Minibinder design against a Chloroflexota NifU family protein

A tyrosine on a helix is the only aromatic residue at this site, where it keeps company with aliphatic side chains, several arginines and cysteine-bearing loops. The target is a SUF system NifU family Fe-S cluster assembly protein from Chloroflexota, possibly just one domain of it, and the binder was a 79-residue minibinder. Every structure and every verdict here came from prediction, with no affinity measured.

Target sequence: MDALYREAILDHYRHPRHKGTLDAADIHYHDSNPFCGDEIAIDLKVEDGKVVDAAFDGRGCAISQATASMLMEEVIGRTLDELKTWDKEYVLEMLGIEIGPVRLKCALLPLKVLKAGVWGLDEWPE

Starting binder sequence: SLEELILEIMEMLVEDGEFDEQGKRNFLDLVLLYYEDVTLEEAKRATRKVAEEHPDDPEIRAYAEKAIAYLERLMREQQ

Folding the sequences together gives this model.
Amino acid sequence: MDALYREAILDHYRHPRHKGTLDAADIHYHDSNPFCGDEIAIDLKVEDGKVVDAAFDGRGCAISQATASMLMEEVIGRTLDELKTWDKEYVLEMLGIEIGPVRLKCALLPLKVLKAGVWGLDEWPE
Amino acid sequence: SLEELILEIMEMLVEDGEFDEQGKRNFLDLVLLYYEDVTLEEAKRATRKVAEEHPDDPEIRAYAEKAIAYLERLMREQQ
């Protein structure tokens, strides 16, 4: 099982989904991890409280980039109410491998950016 | 094995053209993804062994030298 999750992470790192920007995005937000300098920007298009398109851009470690790529696939078709419930456990389950404390913020940065962009939150996901 | 993983990662990073500081950071991040408890010294020794086992692959040898230098720099910064 771990081999399948690791293969998916490598695939998203090498072939990121939805990397770039959206024309006329409803939400655009970027943030950085001041400790290592990782940067993630997220664009969302929202219609009737539902995400209809998403993109990410930025630079960073392999974990943050792969997580952002996976997250973009996950948000499309979801309501903002559903996204609000997403937490640290959601991200870790999506990655499917154990993430140690050194890499935890790399894994959480894309969700932090997403929530900051939609609701103005500035806390790391719990 | 750690050496087999390191070869695969270096082949991928060479193919993708990731030779700068971010590429070397990604190298270490990917090694730690699979071997979370590996030390910088263990990663360096394994990287050197991979380079020694591929004497006819100049791109792998060149990448390994840069990765080793990066790891040595990190080890000095931890002092």

Each candidate was made from, and compared with, the best design up to that point, called the parent. Mutated positions are always the binder's. The first parent was the starting design, which could not be placed on the target with confidence.

The first candidate changed E to L at position 36, a loop residue with no contacts that could be assigned. The variant was predicted to associate less readily than the parent and was dropped. Its placement also stayed uncertain, so the cost of trading an acid for a hydrophobic side chain had no structural explanation.

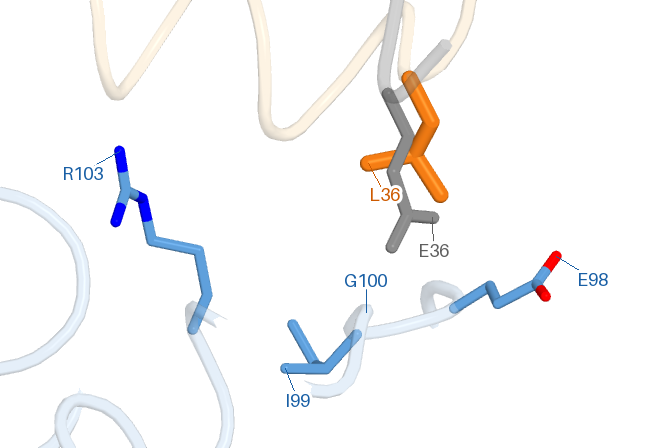
E to L at position 36 near target E98, I99, G100 and R103, with the old side chain gray, the new one orange and target residues blue. Here and below, any dashes link polar atoms that lie close in one sampled model; some don't hold up in repeat predictions, and the text doesn't count them.

The next mutation was L to Q at position 33, in helix 2, where the leucine's partners were likewise unknown. The modelled complex showed impaired binding, and leucine stayed. The polar amide brought no trustworthy binding mode, leaving the reason open.

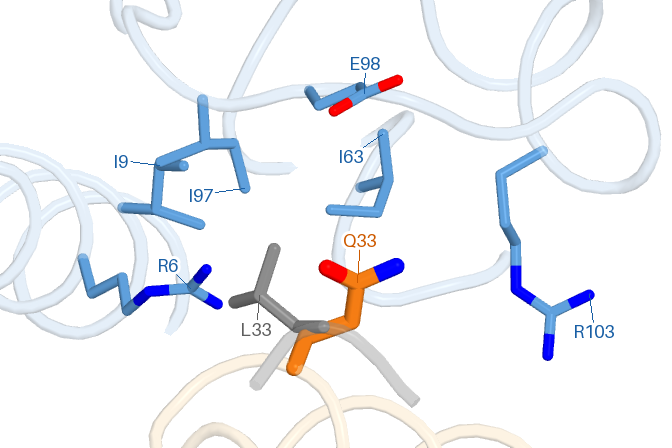
L to Q at position 33, with target R6, I9, I63, I97, E98 and R103.

E to D at position 36 kept the charge of the unplaced loop glutamate but shortened it by one carbon. This binder was expected to hold the target less tightly and was set aside. Its position on the target remained unresolved, so contacts could not explain the loss.

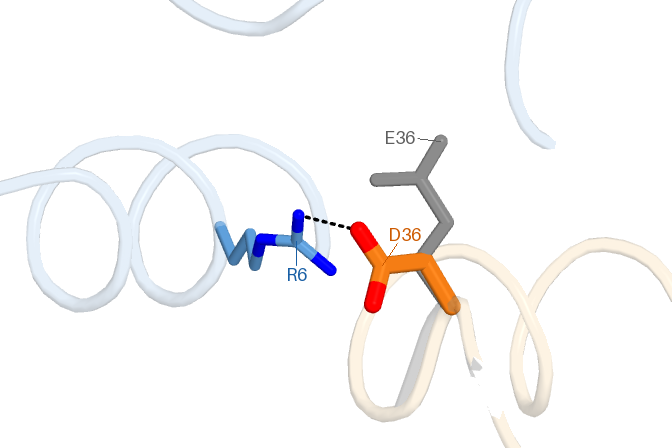
E to D at position 36 near target R6, with the old binder laid onto the new pose.

D to K at position 16 reversed a charge in helix 1, again at a residue without known partners. The mutation improved predicted binding, and this candidate became the parent. The binder now had a credible pose, with K16 lying against target Y13 and hydrogen bonding to its backbone. Lysine's long stem and terminal amine probably allowed a pairing that a short, acidic aspartate could not offer.

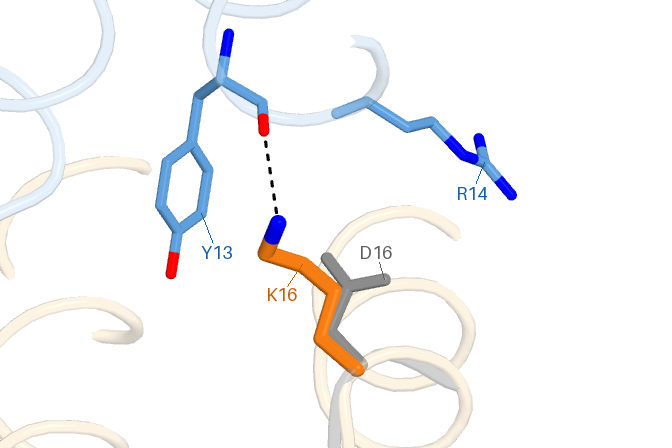
D to K at position 16 beside target Y13 and R14, with the old binder laid onto the new pose.

Q to M at position 22 replaced a helix 2 glutamine that rested against target R59 and G60. The substitution was about neutral for predicted affinity and was not kept. Methionine held the same contacts and also reached target G37. The glutamine had shown no hydrogen bond to the target, so a nonpolar chain of similar length could plausibly do the same job.

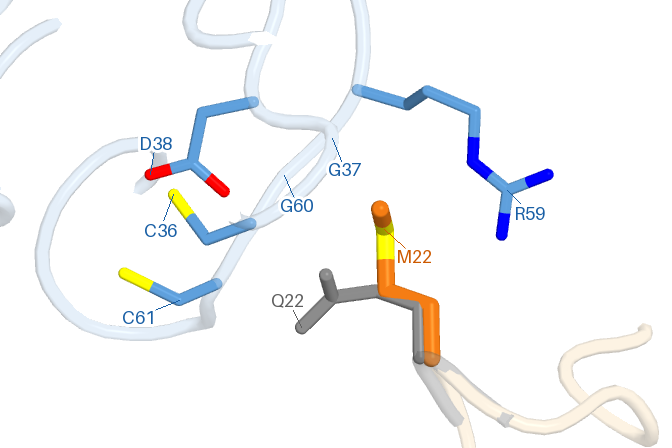
Q to M at position 22, with target C36, G37, D38, R59, G60 and C61.

L to K at position 5 altered a helix 1 residue that made no consistent contact with the target. The variant was predicted to associate more readily and became the new parent. The lysine found no lasting partner in this model either, and binder L33 lost its contact with target I97. The contacts did not account for the gain, although a charged side chain generally suits an exposed position better than leucine does.

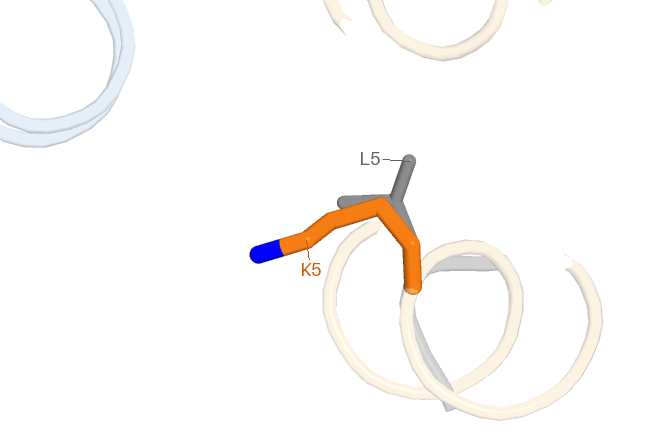
L to K at position 5, with no target residue close enough to be drawn.

N to M at position 26 was made in helix 2. The asparagine hydrogen bonded to target Y13 and to the backbone of G60 and A62, while nestling against C61 and A62. The modelled complex showed severely impaired binding, and the mutation was rejected. The binder could no longer be placed reliably. Methionine lacks the amide that both donates and accepts hydrogen bonds, which suggested that this polar network had anchored the interface.

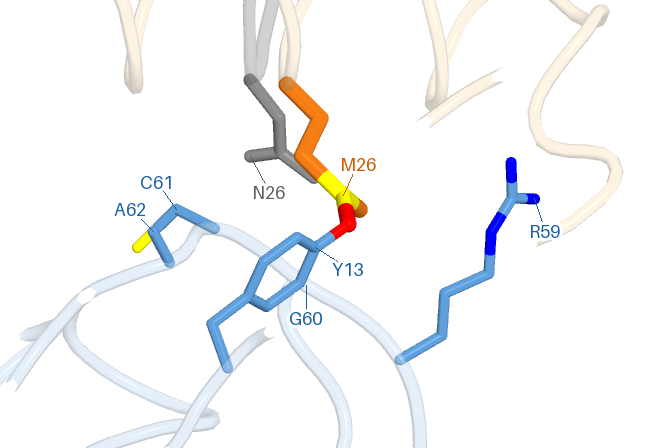
N to M at position 26, with target Y13, R59, G60, C61 and A62.

K to R at position 16 kept a positive charge on the residue that leaned on target Y13 and bonded to its backbone. This binder was expected to bind much less tightly, so lysine stayed. Arginine preserved both interactions, and binder E18 even gained a hydrogen bond to Y13. The contacts thus did not explain the loss, though the broad guanidinium group may have fitted less well than a compact amine.

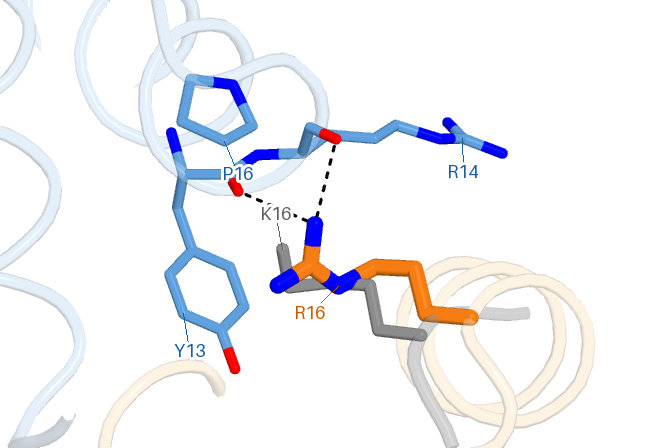
K to R at position 16, with target Y13, R14 and P16.

L to I at position 33 changed a leucine that now sat against target R6 and I9, with a hydrogen bond from its own backbone to R6. The mutation strongly impaired predicted binding and was discarded. Isoleucine kept the R6 interactions but touched target I63 instead of I9. It branches closer to the backbone than leucine and is less comfortable in a helix, so shape may have mattered even at equal size.

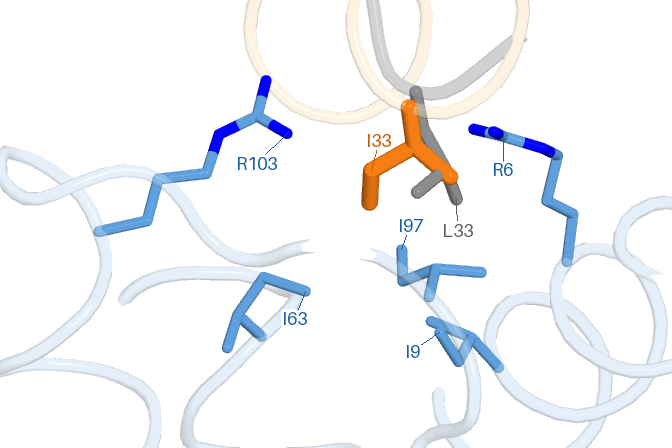
L to I at position 33, with target R6, I9, I63, I97 and R103.

Y to F at position 34 removed the hydroxyl from a helix 2 tyrosine that hydrogen bonded to the backbone of target R6 and lay against R6 and L10. The substitution greatly enhanced predicted affinity, and the candidate took over as parent. Phenylalanine gave up the hydrogen bond but touched target E7 as well as R6 and L10. A plain ring probably settled better on the leucine and the carbon stems of the charged residues, with no hydroxyl to strip of water.

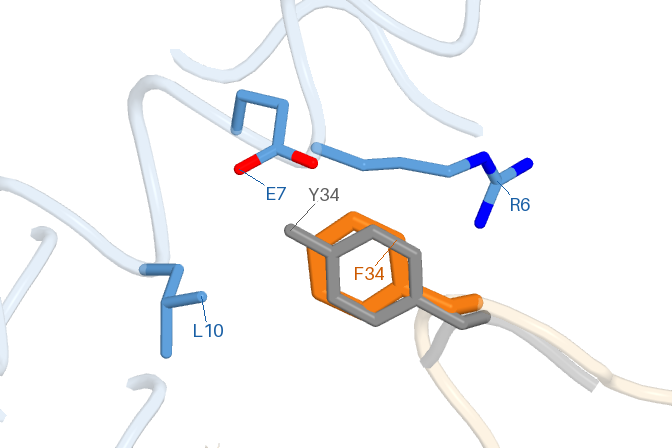
Y to F at position 34, with target R6, E7 and L10.

E to Q at position 11 neutralized a helix 1 glutamate that had no regular partner on the target. The variant was predicted to associate about as readily as the parent, which was retained. Glutamine also stayed clear of the target, suggesting that the charge here mattered little.

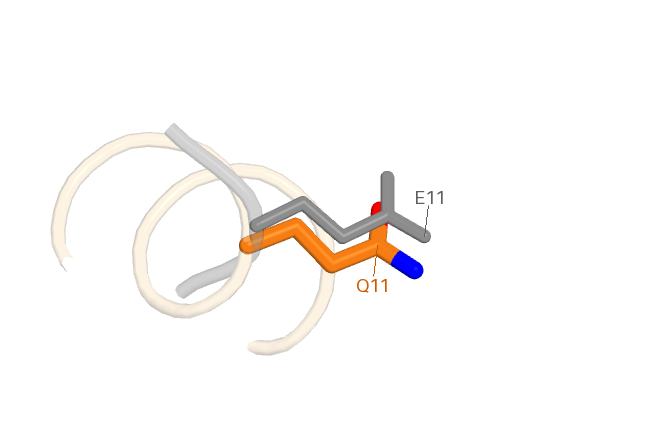
E to Q at position 11, with no target residue close enough to be drawn.

N to G at position 26 removed the side chain that linked target Y13 with the G60 to A62 stretch. The modelled complex showed far poorer binding, and asparagine stayed. Glycine made no persistent contact, and binder Q22 lost target G60, although binder R25 picked up target C36. Glycine can also weaken a helix, but since both a larger and a smaller replacement had fared badly, the missing amide was the likeliest shared cause.

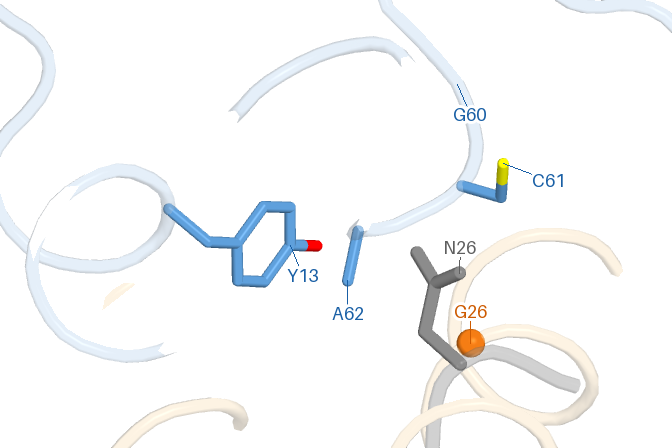
N to G at position 26, with target Y13, G60, C61 and A62.

K to M at position 5 replaced a lysine that, in the current parent, formed a salt bridge with target E7. This binder was expected to bind far less tightly and was dropped. Methionine only grazed E7. Lysine had now outperformed both leucine and methionine, which pointed to the value of a positive charge near that glutamate, even though the bridge had been absent when lysine was introduced.

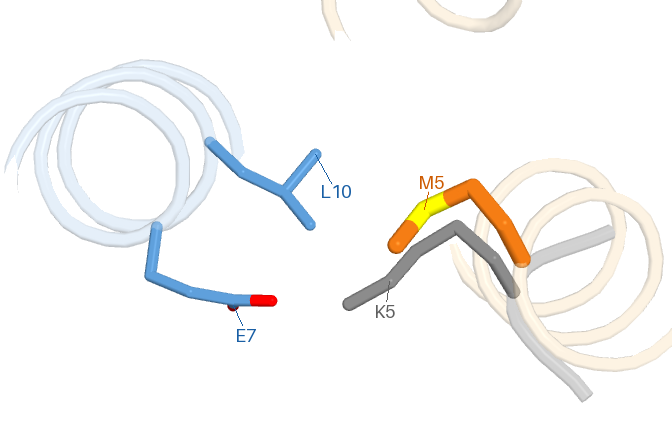
K to M at position 5, with target E7 and L10.

M to Y at position 12 changed a helix 1 methionine that lay across target L10, Y13 and R14. The mutation sharply impaired predicted binding and was not kept. The tyrosine touched Y13 and R14 and bonded to the Y13 backbone, but missed L10. Binder K16 lost its hold on Y13, and the salt bridge to target R14 passed from binder E15 to E8. The rigid ring apparently displaced neighbors that flexible methionine had accommodated.

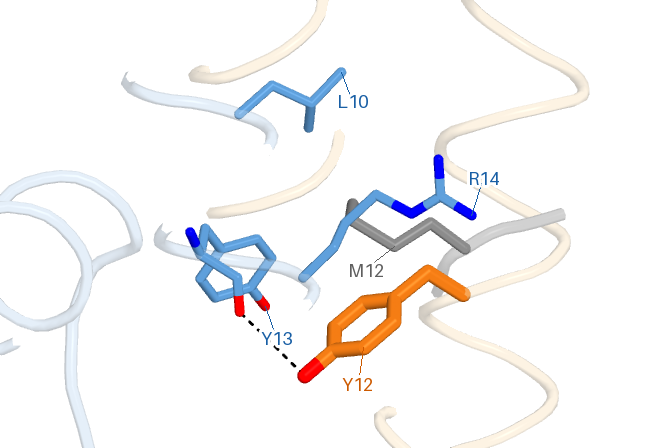
M to Y at position 12, with target L10, Y13 and R14.

K to A at position 16 cut back to a methyl group the side chain that met target Y13 and its backbone. The substitution greatly reduced predicted affinity, so lysine remained. Alanine had no sustained contact with the target. Taken with the aspartate and arginine results, this suggested that the position needed lysine's particular reach and tip, and that neither charge alone nor removal of the acid was enough.

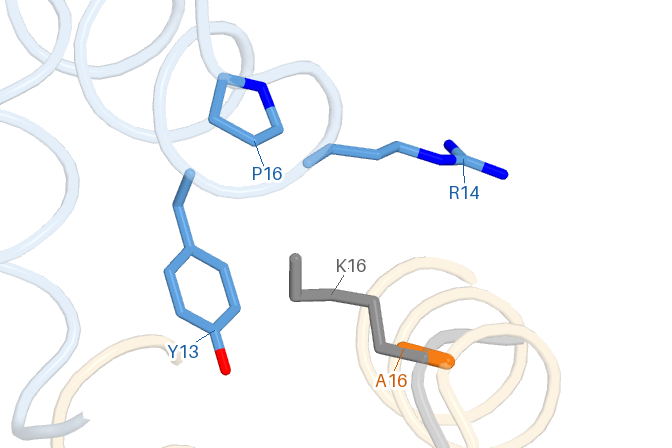
K to A at position 16, with target Y13, R14 and P16.

F to W at position 34 enlarged the ring that covered target R6, E7 and L10. The variant was predicted to associate much less readily and was rejected. Tryptophan still met R6 and E7 but no longer L10. Its fused rings were probably too bulky to sit against the leucine, the most hydrophobic part of this patch.

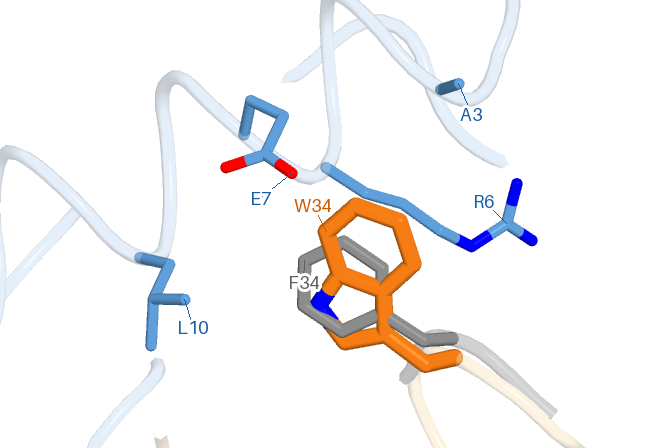
F to W at position 34, with target A3, R6, E7 and L10.

L to V at position 33 shortened the residue that touched target R6 and I9 and bonded to R6 through its backbone. The modelled complex showed heavily impaired binding, and leucine was retained. Valine kept those contacts and added target I63, while binder E8 met target L10 and binder N26 pressed against target Y13. The extra contacts did not explain the loss. Valine shares isoleucine's branching near the backbone, which may have hampered both.

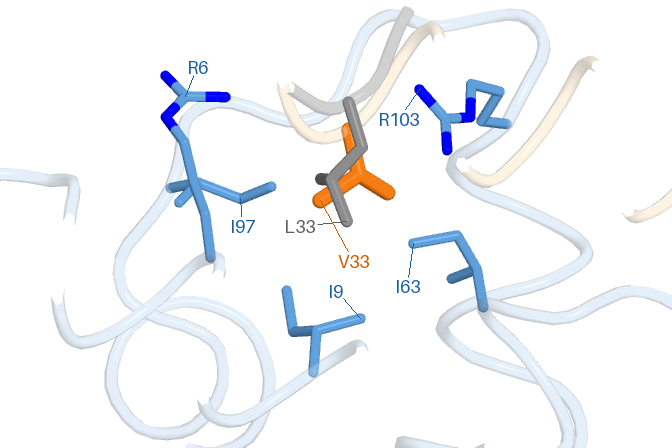
L to V at position 33, with target R6, I9, I63, I97 and R103.

F to H at position 34 put a smaller, polar ring in place of the one on target R6, E7 and L10. This binder was expected to bind less tightly, and the parent stood. Histidine touched the same residues, so the difference probably lay in its chemistry. Like tyrosine and tryptophan, it brought a polar group to a patch that seemed to prefer a purely hydrocarbon ring.

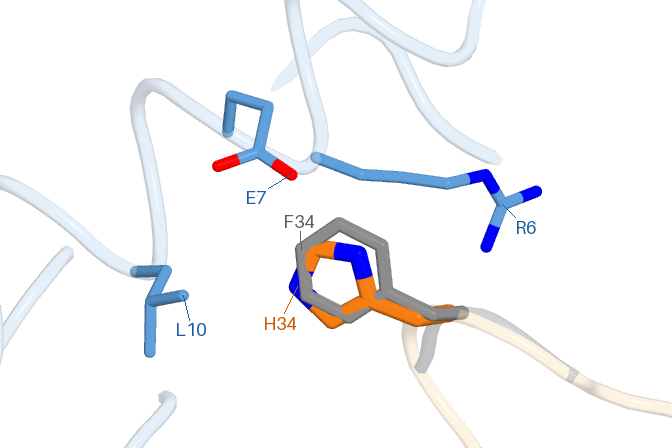
F to H at position 34, with target R6, E7 and L10.

The best design overall carried L to K at position 5, D to K at position 16 and Y to F at position 34. It had a confidently modelled interface and was predicted to bind far better than the starting design.

Final binder sequence: SLEEKILEIMEMLVEKGEFDEQGKRNFLDLVLLFYEDVTLEEAKRATRKVAEEHPDDPEIRAYAEKAIAYLERLMREQQ

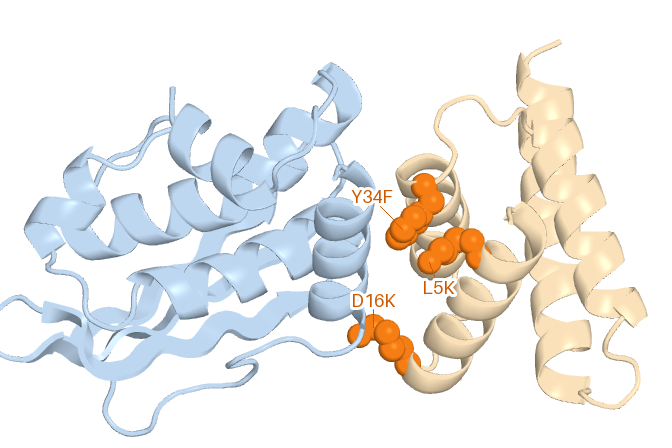
The whole final complex, with the target pale blue, the binder pale orange and the side chains that differ from the start as orange spheres.

The predictions favored a binder that surrounds target Y13 and covers the neighboring helical surface. At binder position 26 they called for asparagine, whose amide tied Y13 to the backbone of target G60 and A62. At position 16 they called for lysine to reach the Y13 backbone. Flexible M12, leucine-shaped packing at 33 and a plain phenyl ring at 34 covered the target from R6 to R14. Binder L13 and L30 also lay against Y13, but were never varied.

Around this core, the models favored complementary charges, notably lysine at position 5 opposite target E7. Binder E15 paired with target R14, and binder E18 and D20 with target R59, though these pairs went untested, as did binder E8, which sat near the like charge of target E7. Positions 11 and 22 each tolerated the one change tried. The predictions argued against losing the amide at 26, hydrophobic residues at 5, a bulky ring at 12, aspartate, arginine or alanine at 16, isoleucine or valine at 33, and larger or more polar rings at 34.